The surface that the binder covered ran from a helix, through a loop, onto a strand of its target, a DUF3168 domain-containing protein from an unclassified Thauera. The binder was a nanobody, with binding loops CDR1, CDR2 and CDR3.

Target: MPDALSQNAIDALGVAVDSLLPDAPPAGLSRTRALDVRHVRPLGLGGYVGHHVAPEGALFGRRLNARLNLSINGGSEADARAHVHNLASHLLSLSRSELHAAGIHRMARADSSDARAILFDIDFEFIRPPATSEGVITDLILDIAPDG

Starting nanobody: QVQLVETGGGLVQTGGSLRLSCKASGRTSDISAVGWFRQAPGKERDFVAKIYLELGRITYADSVKGRFTISRDNASNMVYLLMNNLKPEDTAVYYCAARLIGITSTTFNEEDDYWGQGTQVTVSS

Backbone model:
């Protein structure tokens, strides 16, 4: 069982990926996502990456390596194959800035034997403040946060 | 549990504006994303706009880009949809939905997400 910070990192990767996908596939198709997390390891010195200011506390991080599988179900083979192509083109067109804003430092397409699937190898970095702190205000720096 | 309440719907003439509000209550700290959807009579529910709260990423349906703006107020757990230059085809019941961290489906749905009761928006010609 992954520890709580590692599970939070896995969940955050899911949210990051979802934020980069189109909201819905074309009518008649459905899309599912699976993540095969291969490695979760501490980021920085023993996981320590800095100090949070509000709430106050040490910042810890994880680095994840994962395989993303996006599967297209339903519809004709031709419709599914066309959507796989369009979805892959969309994801490959994302800028480095967009990927880094979502915490993704590498997203590389891998070969798939399934014409209805798109595979990516992903490197992801996750930084979270400690679970609780009260009555103390300190600065929070999230280098991967989207620019406002 | 998360509860969502939409307000701000009503009747407006073509070209008018409305601001919808979505108030979240309950376990709101676990919400990862909030979206607005709409359903016209006899049609399927359509995506309108969504915001990923921690990332700040916002997306819109093509049909509303440039006319609608989603925004949020973390202090009040409010998400807003400002709708400008309304057209008769915008007539629908508008729903807000909230997605929690940890959900693995790629689109908002009835099984995995929390939904409000909806607010009617009617745009007359």

Nothing here was measured: the structures were modelled, and each edit's effect was inferred from the predicted interface. Numbering is sequential along each chain, with no antibody scheme. Every edit was to the nanobody, and each variant was compared with the parent sequence, the best design up to that point.

## Variant 1

Y52A+G56N+T106L was predicted to be severely damaging, and no reliable pose emerged. In CDR2, Y52 had lain against target V15, D18 and S19, while G56 had no steady contact. In CDR3, T106 had hydrogen-bonded to target R31. Losing the aromatic ring or the threonine hydroxyl could each have mattered.

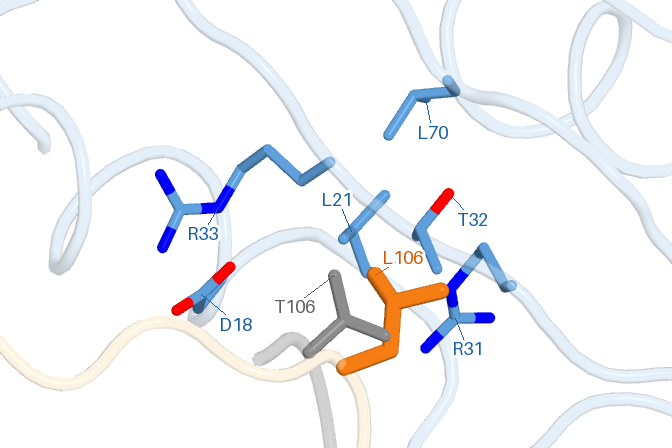
T106L laid onto the parent's pose near target L21, R31, T32 and R33, with the old side chain gray, the new one orange and target residues blue. Throughout, dashed lines are the polar contacts of just the one model drawn; the discussion ignores those that don't recur across predictions.

## Variant 2

The CDR3 pair I101P+T107Y was predicted to be very damaging. I101 had rested against target D11, and T107 against target A24. Proline restricts a loop and tyrosine adds bulk, but without a credible pose, neither could be singled out.

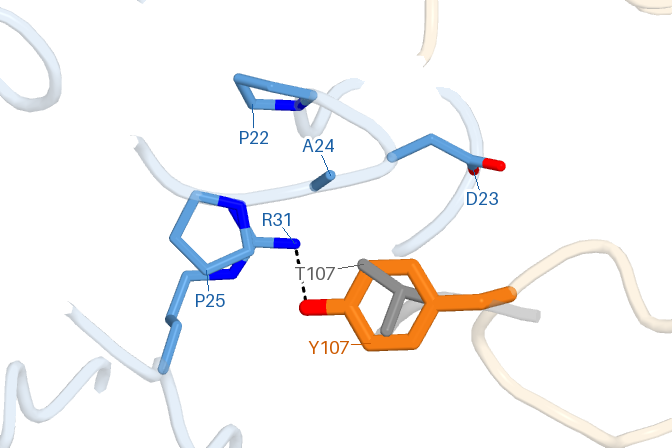
T107Y beside target D23, A24, P25 and R31.

## Variant 3

L55I+I101P+T107Y was predicted to be strongly advantageous, and became the parent sequence. The pose shifted. In CDR2, I55 reached target V15 as well as A16. P101 had no steady contact, while Y107 spread across target A24, P25, S30 and R31. Binder R57 lost its salt bridge to target E98.

Only L55I separated this variant from the previous one, so that edit made the difference in this background. Perhaps isoleucine's earlier branch fitted the helix better.

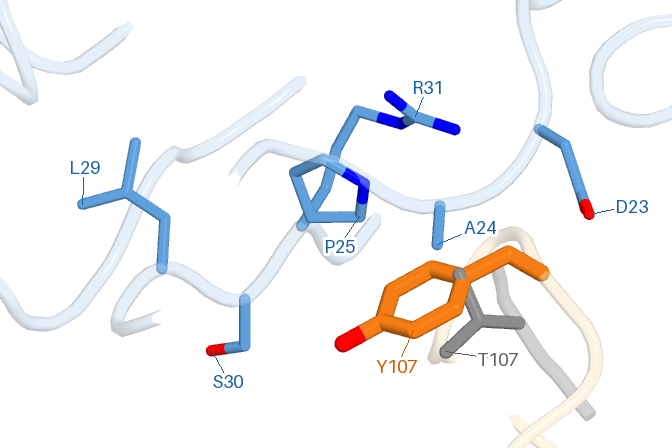
T107Y among target A24, P25, S30 and R31.

## Variant 4

For I55W+R57A+T106W, the prediction was severe damage. The model could no longer place the nanobody with confidence. Tryptophans may have crowded the sites of I55 on the target helix and T106 on the strand, while alanine could not keep R57's hydrogen bond to target S19.

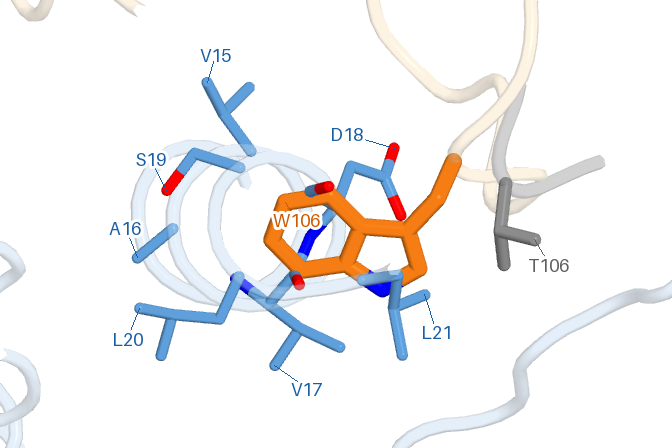
T106W laid onto the parent's pose, with target V15 through L21.

## Variant 5

Y52G+R57H, both in CDR2, was predicted to be damaging. Y52 had covered target V15, D18 and S19, and R57 had bonded to S19. The nanobody adopted a different pose, where neither replacement made steady contact, suggesting that the original pair helped hold it on the helix.

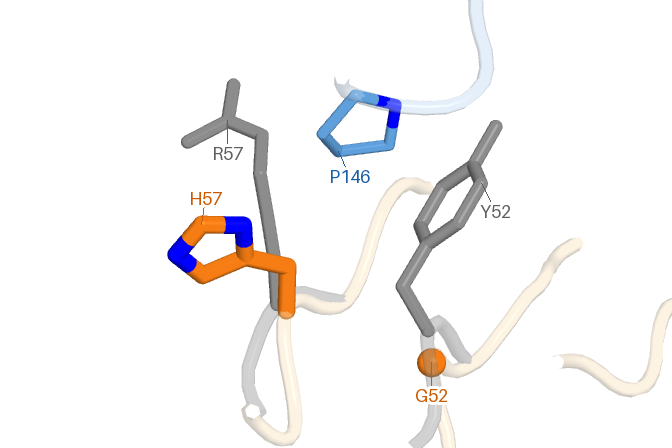
R57H and Y52G near target P146, with the parent laid onto the new pose.

## Variant 6

On its own, Y107R was predicted to be highly damaging, leaving no dependable pose. The tyrosine had covered target A24, P25, S30 and R31. A flexible, charged arginine was probably a poor substitute for that flat ring, especially beside another arginine.

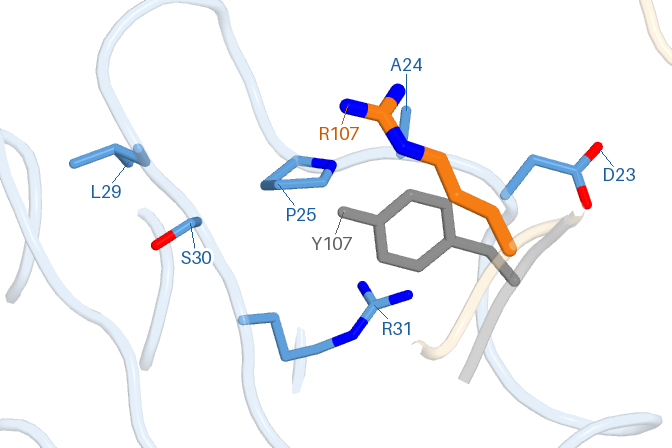
Y107R with target A24, P25, S30 and R31.

## Variant 7

R99F, in CDR3, was also predicted to do severe damage, with no convincing pose. R99 had only grazed target D18, so the contacts hardly explained this. Its charge or its support of the loop may have mattered.

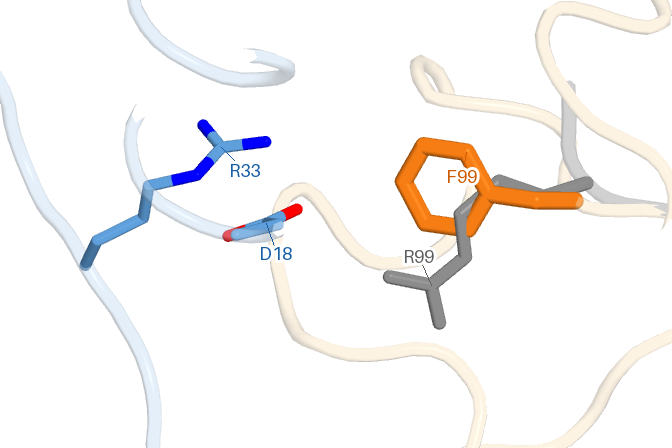
R99F laid onto the parent's pose, near target D18 and R33.

## Variant 8

I55F+R57Y+S105A was predicted to be very damaging, and the pose became uncertain. Aromatic rings replaced I55, against target V15 and A16, and R57, bonded to target S19. They may have fitted the helix poorly, though the change to S105, which only brushed target D18, R31 and T32, could not be excluded.

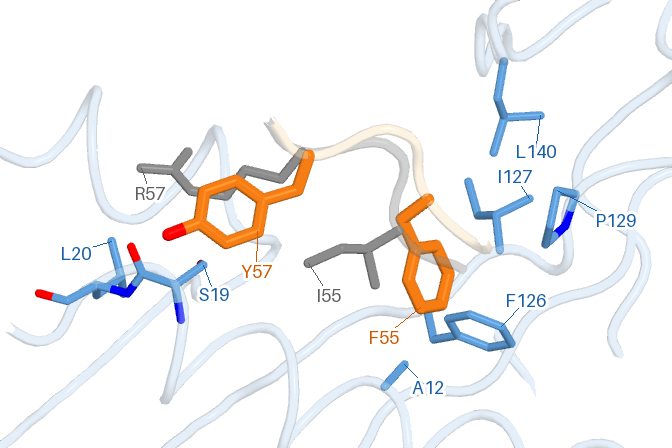
R57Y and I55F laid onto the parent's pose, with target A12, S19, L20 and F126.

## Variant 9

D30S+S105R was predicted to be advantageous and was carried forward. Binder position 30, in CDR1, had no steady contact before or after, and R105 only skimmed target R31 and T32. The contacts did not explain the gain. Both edits made the nanobody more positive, which might suit a site bearing several acidic residues.

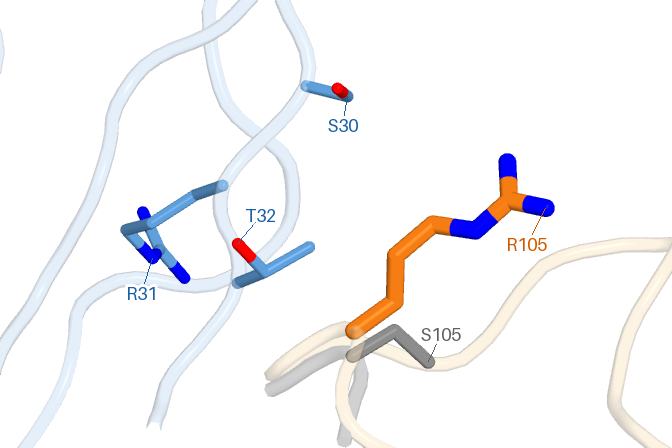
S105R beside target S30, R31 and T32.

## Variant 10

The single CDR3 edit I103R was predicted to be advantageous, giving a new parent sequence. I103 had been scarcely touching target R33, whereas R103 hydrogen-bonded to it through its own backbone. Elsewhere, binder S32 regained contact with target V15, K50 bonded to the backbone of target L21, and R57 met target L20. The benefit may have come from better seating of the loops.

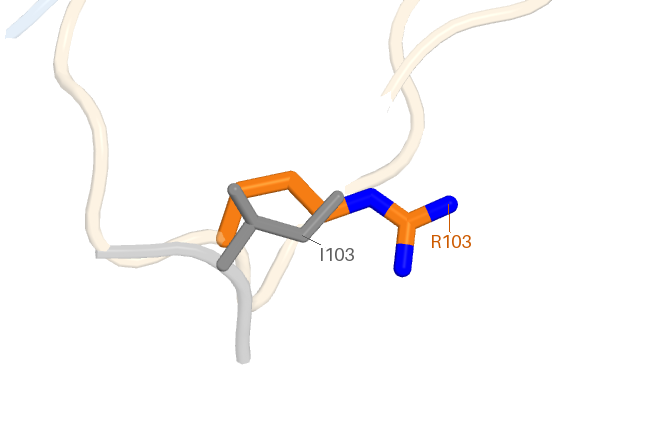
I103R, with no target residue close enough to be drawn.

## Variant 11

Heavy damage was predicted for S32V+R103D+F108N. In a different pose, V32 lost serine's contact with target V15, and D103 lost the bond to target R33. F108 had brushed target D23, while N108 brushed target H39. Reversing the charge at 103 was one possible cause among the three edits.

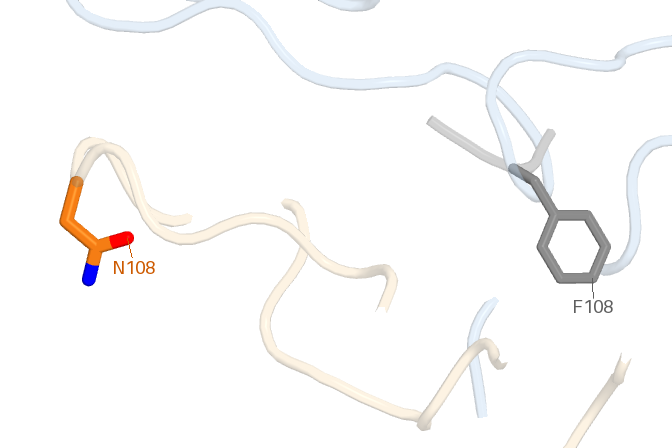
F108N with the parent laid onto the new pose and no target residue close enough to be drawn.

## Variant 12

I55L+P101V+R105S was predicted to be damaging. L55 kept isoleucine's contacts with target A16 and A102 but lost V15. P101 had by now settled against that same valine, which V101 only grazed. S105, like R105, made just glancing contacts, and binder K50 lost its bond to target L21. Thinner coverage of target V15 was a plausible explanation.

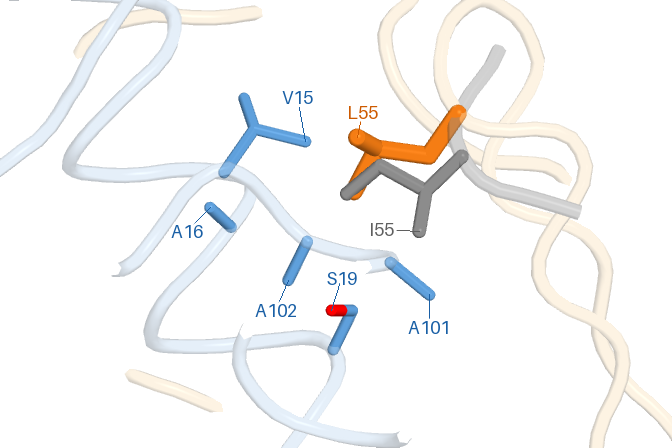
I55L among target V15, A16, S19 and A102.

## Variant 13

Y52R alone was predicted to be severely damaging, and no trustworthy pose remained. Although arginine might have paired with target D18, it apparently could not replace the ring lying across target V15, D18 and S19.

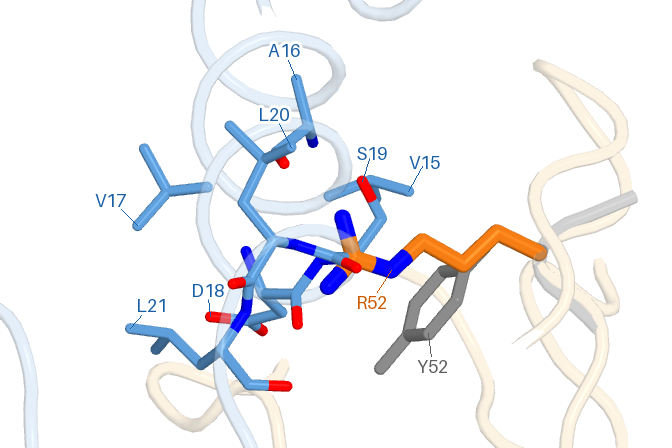
Y52R laid onto the parent's pose, with target V15, D18 and S19.

## Variant 14

In CDR1, S32N was predicted to be damaging. Asparagine still touched target V15, but the pose shifted. Binder T104 gained contact with target T32, and R57 exchanged one hydrogen bond to target S19 for another. However, K50 lost its bond to target L21, and I55 left target A102. The larger side chain may have nudged CDR2 out of place.

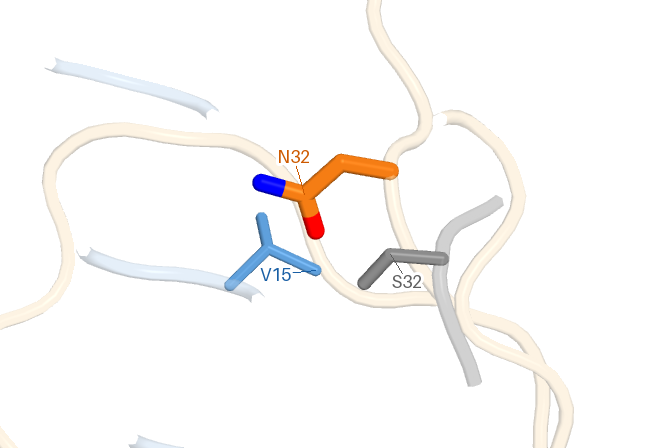
S32N against target V15.

## Variant 15

K50Y+Y52H+T106Q was predicted to be highly damaging, with no reliable pose. It altered three contacts at once: K50's bond to the target L21 backbone, Y52's packing on the helix, and T106's bonds to target R31. Glutamine can hydrogen-bond too, but may have been too long for threonine's place.

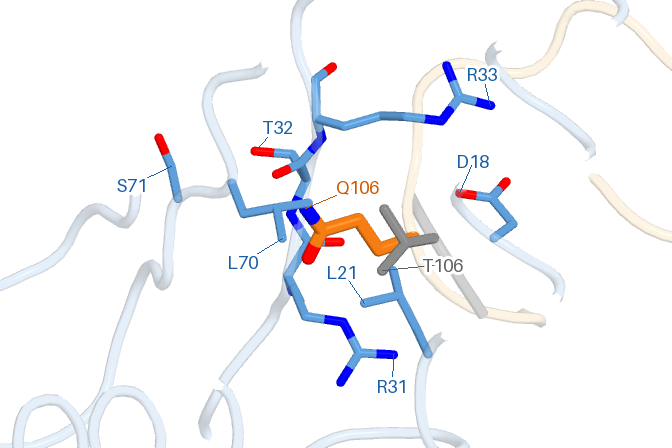
T106Q laid onto the parent's pose, near target L21, R31, T32 and R33.

## What the target favored

The best design was variant 10, carrying D30S+L55I+I101P+I103R+S105R+T107Y. Its modelled interface was confident and was predicted to be far better than the starting one.

Final nanobody: QVQLVETGGGLVQTGGSLRLSCKASGRTSSISAVGWFRQAPGKERDFVAKIYLEIGRITYADSVKGRFTISRDNASNMVYLLMNNLKPEDTAVYYCAARLPGRTRTYFNEEDDYWGQGTQVTVSS

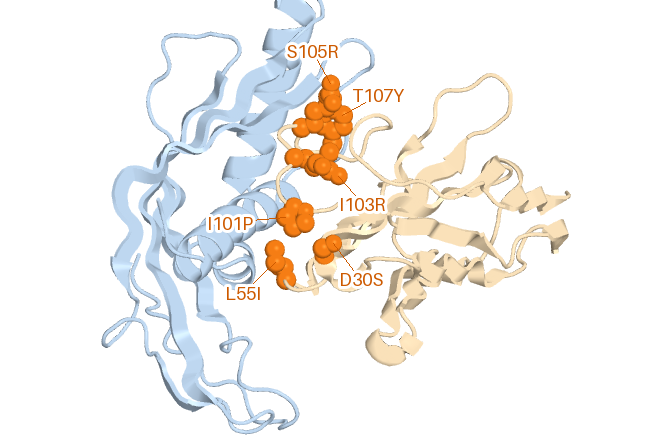
The whole final complex, with the target pale blue, the binder pale orange and side chains that differ from the start as orange spheres.

On the target helix around V15, the predictions favored an aromatic Y52, a compact hydrophobic I55 and a small S32, with P101 alongside. Long, basic side chains served nearby: binder K50 bonded to the target L21 backbone, and R57 reached target S19 and E98. Binder F37 and F47 lay against target D23, and E54 paired with target R128, though these three were never varied.

Along target R31 to R33, the predictions favored backbone hydrogen bonds from CDR3, with a small, hydroxyl-bearing T106 and arginine at 103. Tyrosine at 107 covered target A24 and P25, but helped only in a variant that also carried I55.

The predictions argued against arginine in place of either tyrosine, phenylalanine at 99 and asparagine at 32. Bulky rings at binder 55, larger residues at 106 and replacements for R57 also appeared best avoided, although these were tested only alongside other edits.